Designing a minibinder against a Bacteroidota DUF3945 domain-containing protein

The binder covers one face of a long helix near the C-terminus of the target, a DUF3945 domain-containing protein from Bacteroidota. This surface is a strip of nonpolar side chains edged by charged and polar ones.

Target sequence, possibly one domain of the protein: MQAITDLEGYRATLHVEGKPEEKRQHYFGMKYGHEINPTQAYNLLLGRAIEKDGKWLQFDLNDKDAQGNFRVKEFHSGYGYDLDKSLQSLPLRDHKNGAEIAAIKQQLLQGQRVEVSFLKDGNERRYFIEANPQHKSVNIYDEHSRKISLNTALSAKIIEAVKIADYEQVKELEKQPKK

Starting minibinder, 70 residues: SSPKEEREYREYLKRMKEFLRAFKEYKRKGPGDKKARAEAKKRYLEVMKHLPEVIPFDEFLNEVDWILSQ

Backbone model:
Amino acid sequence: MQAITDLEGYRATLHVEGKPEEKRQHYFGMKYGHEINPTQAYNLLLGRAIEKDGKWLQFDLNDKDAQGNFRVKEFHSGYGYDLDKSLQSLPLRDHKNGAEIAAIKQQLLQGQRVEVSFLKDGNERRYFIEANPQHKSVNIYDEHSRKISLNTALSAKIIEAVKIADYEQVKELEKQPKK
Amino acid sequence: SSPKEEREYREYLKRMKEFLRAFKEYKRKGPGDKKARAEAKKRYLEVMKHLPEVIPFDEFLNEVDWILSQ
């Protein structure tokens, strides 16, 4: 990410990873951009949400204003996003370590995708999480940056396969010889 | 749809069938049967290799149970 500063703020430019001809730009004004640090700006341009002054901010990457800046989605306290509750619902290895949970939370507030370890039924696995205020949840990614779509269309693929597998087992039972 | 994609889809369905057999046995024996649970988990892990996302085991069991109840 590159930034060009003037007296009223700065313009940040991000080249999209894997799409070298695509770039995202946004001007962070001095009154408002004074409060948006480079880490937060980077994460906003990646399409991640940040927390600022008791509210969550996220760019609408498909909606630009007349100046070519991204429109900002705001999620105020009345929206009901509870990051602490969302973190508590995850099978985090270190869920009882208050210092580590606080460190994870601080990074999430800045919009960071944070490496975490899940521990479930004796299986420890590394994942990456980021805040998702729009869906009052946490996005989860594996080591290959593939999103764990617990809240998206992956359920359709699972439903299809389960129904096909069940149907075939039922048909196999119907063809069993009489006893 | 390439020959590689077709082989991967058939393998995915095969692993799901193996999981469902183990899942139904585990459901029949009850939640306290450690051997049946371990077998269901083994097959679940093979299914997860074919998904772009990992669903925690107990969540996956609940989702499958819900699907079969519809």
């Amino acid at each position: 990410m590159q930034a060009i500063t003037d007296l009223e703020g700065y313009r940040a430019t991000l080249h999209v990873e894997g799409k070298p001809e695509e770039k995202r730009q946004h001007y962070f004004g001095m009154k408002y951009g004074h409060e948006i640090n480079p880490t937060q700006a980077y994460n906003l341009l990646l399409g991640r949400a940040i927390e600022k002054d008791g509210k969550w901010l996220q760019f609408d990457l498909n909606d630009k204003d007349a100046q070519g800046n991204f429109r900002v989605k705001e999620f105020h306290s009345g929206y009901g996003y509870d990051l602490d509750k969302s973190l508590q619902s995850l099978p985090l290895r270190d869920h009882k370590n208050g210092a580590e949970i606080a460190a994870i939370k601080q990074q999430l507030l800045q919009g960071q995708r944070v490496e975490v370890s899940f521990l479930k039924d004796g299986n420890e696995r590394r994942y990456f999480i980021e805040a998702n205020p729009q869906h009052k949840s946490v996005n989860i990614y594996d080591e290959h940056s593939r999103k764990i779509s617990l809240n998206t269309a992956l359920s359709a693929k699972i439903i299809e396969a389960v129904k096909i597998a069940d149907y075939e087992q039922v048909k196999e039972l119907e063809k069993q010889p009489k006893k | 749809s390439s020959p590689k994609e077709e082989r991967e889809y058939r393998e995915y369905l095969k692993r799901m069938k193996e999981f469902l057999r183990a899942f139904k046995e585990y459901k029949r024996k009850g939640p306290g049967d450690k051997k049946a649970r371990a077998e269901a988990k083994k097959r679940y892990l093979e299914v997860m290799k074919h998904l772009p996302e990992v669903i925690p085991f107990d969540e996956f069991l609940n989702e499958v149970d819900w699907i079969l109840s519809q």

The strip includes target L154, I158, A161 and V162. The binder meets it with helix 1, helix 3 and the loop following helix 2. All structures here are models, and every effect on binding comes from calculation rather than experiment. Each step is compared with the working design, the best so far, and all substitutions are in the binder.

Q: What does F60M, in helix 3, do to the starting design?

A: It is predicted to be deleterious. Binder F60 rests against target I158, whereas the methionine variant has no reliable bound model. A rigid ring may support this spot better than a flexible chain. F60 stays.

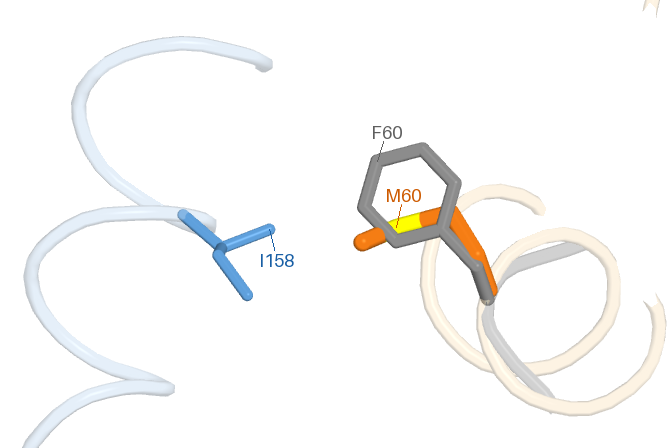
F60M beside target I158, with the old side chain gray, the new one orange and target residues blue. Dashes in these pictures mark polar contacts in a single prediction; the text goes by what most predictions agree on, which may be fewer bonds.

Q: What follows from K41R in helix 2 with E63L in helix 3?

A: Predicted affinity increases greatly, and both enter the working design. Binder K41 has no stable partner, but R41 hydrogen-bonds to the backbone of target Q88 and L90. Binder E63 only grazes target S155, while L63 packs against L150 and I158. The binder shifts, bringing its L45 onto target P91 and its L51 backbone into a hydrogen bond with target K120. Arginine's branched donor group and leucine's nonpolar surface both plausibly help, though their effects cannot be separated.

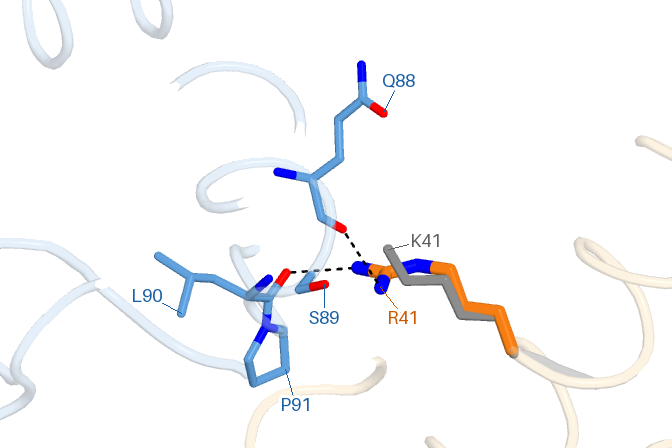
K41R with target Q88, S89, L90 and P91.

Q: How do Y44W and K49E, both in helix 2, fare together?

A: The pair is predicted to be strongly deleterious and is dropped. Binder Y44 lightly brushes target S89 and P91, as binder K49 does target D121. The variant cannot be placed with confidence. Glutamate might repel D121, or tryptophan might crowd its neighbours; this step cannot distinguish the two.

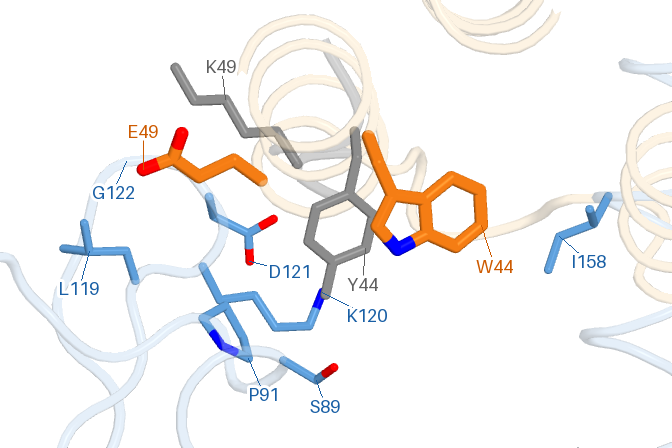
Y44W and K49E near target residues including S89, P91 and D121.

Q: What happens with V54P in the loop?

A: Predicted affinity decreases sharply. Binder V54 nestles among target P91, F118, K120 and Y127, while proline merely skims D121. The binder moves, losing hydrogen bonds from its Y9 and R41. Proline's constrained backbone may prevent the fit that valine achieves, and V54 is kept.

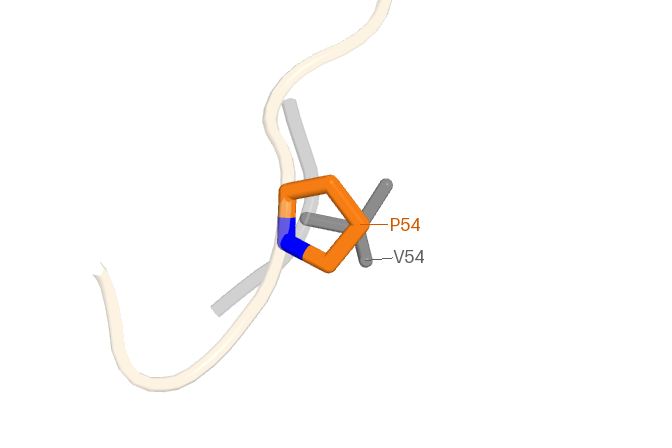
V54P, with no target residue near enough to draw.

Q: What is the effect of M16F in helix 1 with D58E in helix 3?

A: Predicted affinity decreases, so neither is kept. Binder F16 adds target I158 to methionine's contacts with A161 and V162. Binder E58 lies against target K120, giving up aspartate's hydrogen bonds to S89. The pose changes and binder R41 loses its backbone partners, so either larger side chain may be displacing the binder.

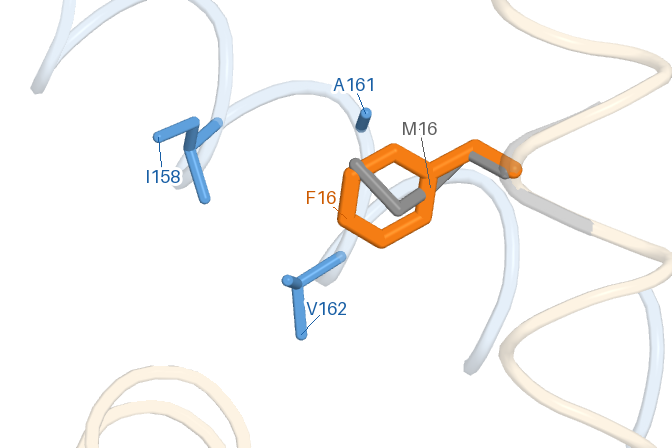
M16F with target I158, A161 and V162.

Q: And M16I in helix 1 with L63P in helix 3?

A: This step is predicted to be highly deleterious and is discarded. Binder M16 covers target A161 and V162, and binder L63 covers L150 and I158, but the variant yields no dependable pose. Proline probably disrupts helix 3, although branched isoleucine may also fit poorly.

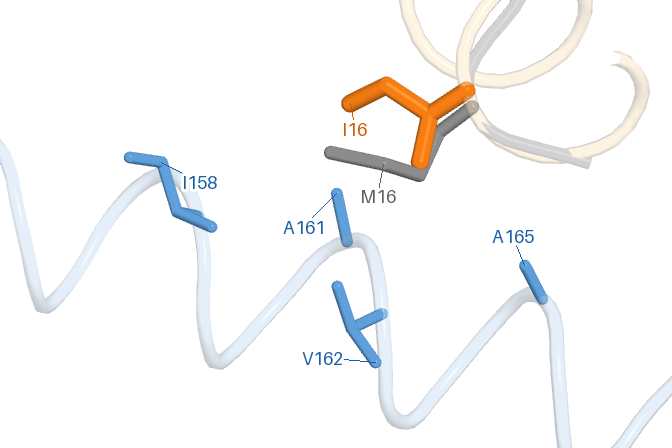
M16I with target I158, A161, V162 and A165.

Q: What comes of L13A in helix 1 and R41A in helix 2?

A: There is a large decrease in predicted affinity, and the pair is rejected. Binder L13's packing against target A161 and I164 disappears, as do binder R41's bonds to Q88 and L90, and the pose shifts. Both alanines seem too short to reach the target, though the share of each is unknown.

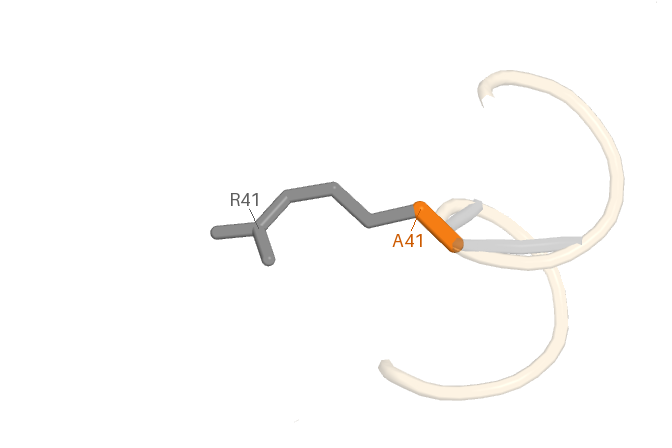
R41A, with no target residue within drawing range.

Q: How does the loop respond to P52W with I55F?

A: Predicted affinity decreases steeply. Binder P52 and I55 both touch target L154, with P52 also meeting K157. With the aromatic replacements, no convincing complex emerges. Extra bulk or the loss of proline's rigidity could distort the loop, which stays as it is.

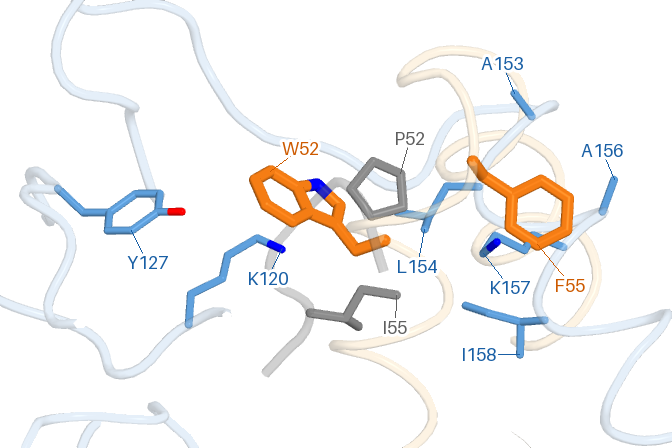
P52W and I55F near target residues including K120, Y127, L154 and K157.

Q: What does L45K do in helix 2?

A: It is predicted to be deleterious. Binder L45 leans on target P91, whereas lysine finds no lasting contact. The repositioned binder gains contacts with target K147 and I148 but loses hydrogen bonds from its R41 and L51. Leucine, which is retained, probably suits proline's nonpolar ring better than a charged side chain does.

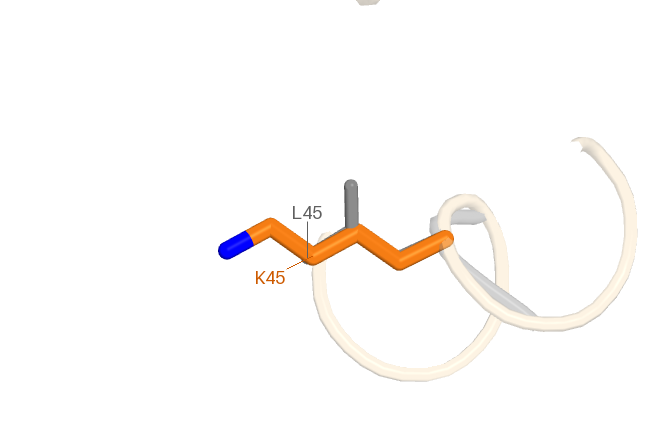
L45K, with no target residue close enough to show.

Q: What about V54M in the loop?

A: Predicted affinity decreases, and valine remains. Methionine keeps none of valine's contacts with target P91, F118, K120 and Y127. The binder shifts, gaining contacts along helix 1 while its R41 and L45 disengage. Together with V54P, this suggests that the site needs valine's shape as well as its nonpolar character.

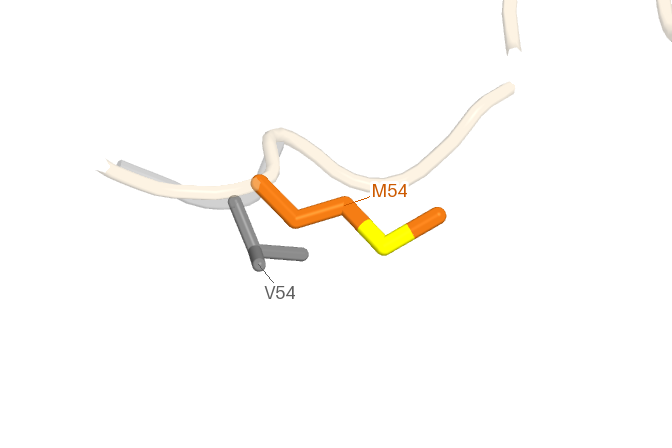
V54M, with no target residue near enough to appear.

Q: How do F57N and F60N, in helix 3, affect the design?

A: They are predicted to be strongly deleterious together and are set aside. Binder F57 packs against target S89 and shares a backbone hydrogen bond with it, while binder F60 meets I158. The variant's placement is uncertain. Small polar side chains probably cannot replace the packing of these rings.

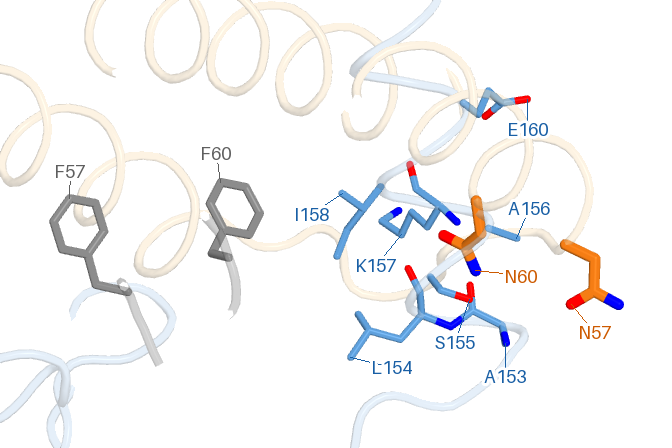
F57N and F60N near target residues including L154, K157 and I158.

Q: What results from the loop substitutions L51F and E53I?

A: Predicted affinity decreases, so both are dropped. Binder F51 keeps leucine's partners, and I53 adds target L150 to glutamate's contacts with I148 and L154. These local contacts do not explain the result, although packing lost at binder L13, L45 and P52 may contribute.

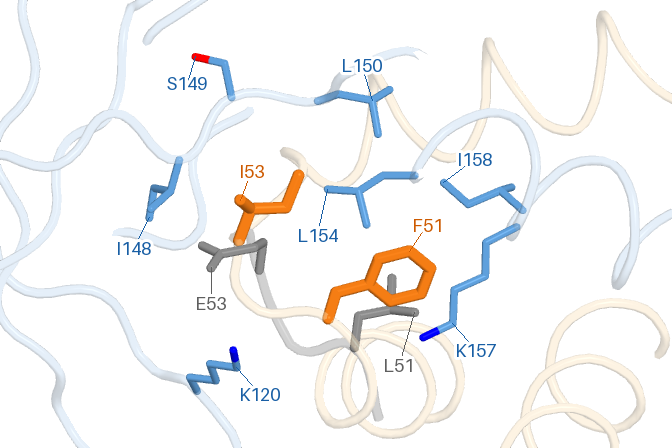
L51F and E53I with target residues including K120, I148, L150 and L154.

Q: What does E53R do alone?

A: It is predicted to be deleterious, and E53 stays. Arginine keeps target L154, leaves I148 and hydrogen-bonds to H135. As the binder moves, its R41 and L45 lose their hold on target Q88, L90 and P91, which may cost more than the new contacts provide.

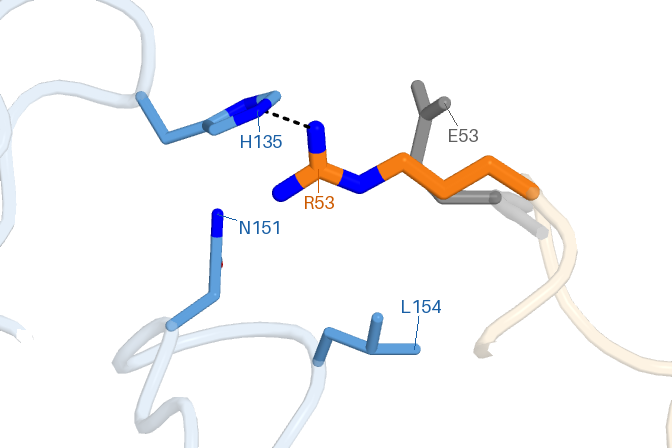
E53R with target H135, N151 and L154.

Q: What happens when L45K is paired with I67L in helix 3?

A: Predicted affinity decreases greatly, and neither is adopted. Binder position 45 again loses target P91. Binder L67 keeps target I159 and V162 but lacks isoleucine's contacts with I158 and K163. The drop exceeds that of L45K alone, suggesting that isoleucine's branching fits better, at least in this combination.

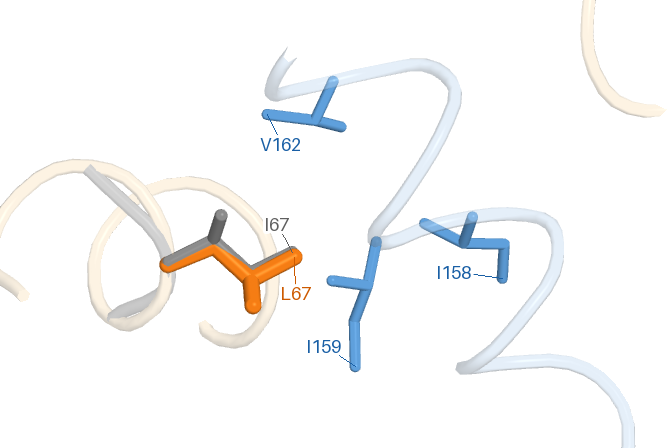
I67L with target I158, I159 and V162.

Q: What does Y44W do alone?

A: It is predicted to be strongly beneficial and joins the working design. Where tyrosine only brushes the target, tryptophan packs against L90 and P91, and the backbone of binder M48 gains a hydrogen bond to target K120. The larger ring probably fills space that tyrosine leaves open. This points to K49E as the liability in the earlier pairing, perhaps through repulsion from target D121.

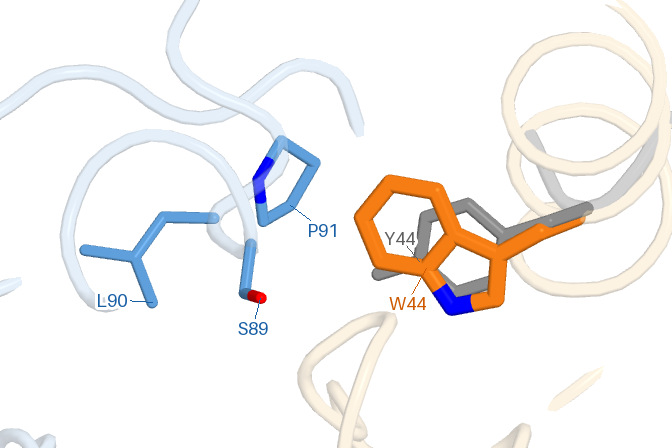
Y44W with target S89, L90 and P91.

Q: How does H50S in helix 2 fare with L63M in helix 3?

A: The combination is predicted to be deleterious and is not kept. Binder position 50 hardly reaches target K157 with either side chain. Binder L63 now touches only target I158, while M63 also reaches L150. The contacts offer no clear explanation.

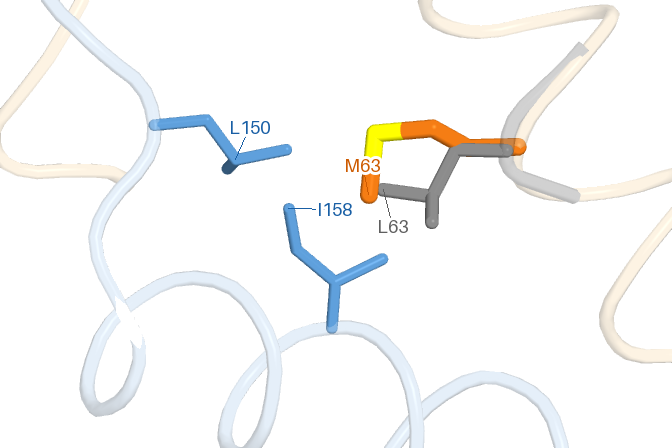
L63M with target L150 and I158.

Q: What is the effect of F57N by itself?

A: Predicted affinity decreases sharply, so F57 is retained. Phenylalanine packs against target S89 alongside a backbone hydrogen bond, whereas the variant has no trustworthy pose. Asparagine could form the same backbone bond, so the ring itself probably matters, through packing or by supporting the binder's fold.

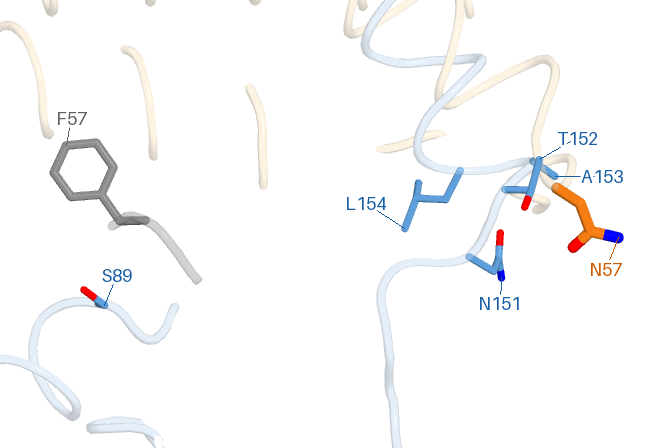
F57N near target S89, N151, T152, A153 and L154.

Q: What follows from K17N in helix 1?

A: It is predicted to be highly deleterious, and K17 stays. Lysine forms salt bridges with target E168 and E172. Asparagine hydrogen-bonds to E168 and Q169 and touches A165, but the pose shifts, costing binder R41 its hydrogen bonds and W44 its contact with target L90. A short neutral amide seems a poor substitute for a long cation beside this acidic patch.

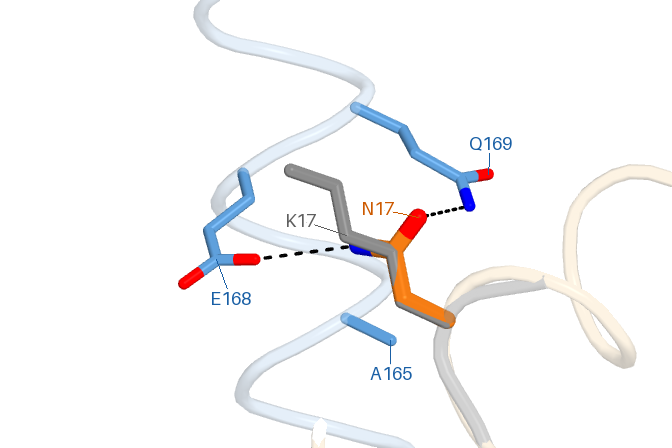
K17N with target A165, E168 and Q169.

The best design overall carries K41R, Y44W and E63L. Its predicted affinity is far above that of the start, and its interface is modelled with confidence.

Final sequence: SSPKEEREYREYLKRMKEFLRAFKEYKRKGPGDKKARAEARKRWLEVMKHLPEVIPFDEFLNLVDWILSQ

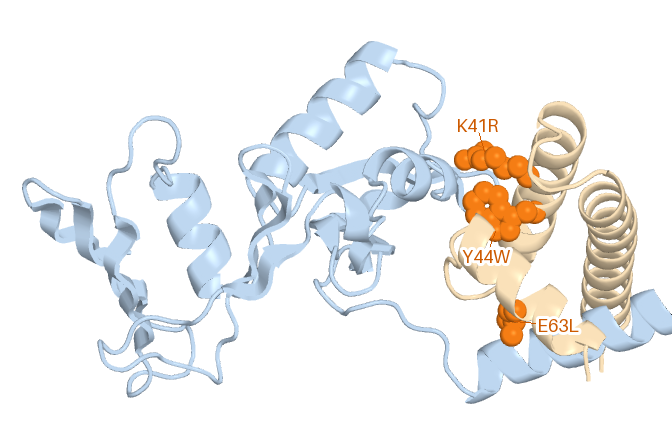
The final complex, with the target pale blue, the binder pale orange and side chains that differ from the start as orange spheres.

Along the target helix from L154 to A165, the predictions favor nonpolar cover from binder L13, M16, L20, L51, F60, L63 and I67, although of these only F60 is varied alone. At the acidic end of that helix they favor positive charge, most clearly binder K17 facing target E168 and E172, with binder R21 and K24 also forming salt bridges.

Around target Q88 to P91, they favor an arginine at binder position 41 to bond with the backbone, large aromatic rings at 44 and 57, leucine at 45 and a compact valine at 54. They disfavor lysine at 45, asparagine at 17 or 57, and proline or methionine at 54. Paired substitutions also caution against a negative charge at 49, proline at 63 and bulky rings in the loop. Above all, the predictions favor holding both target patches at once, since new contacts elsewhere repeatedly fail to compensate when the binder loses its grip on Q88 to P91.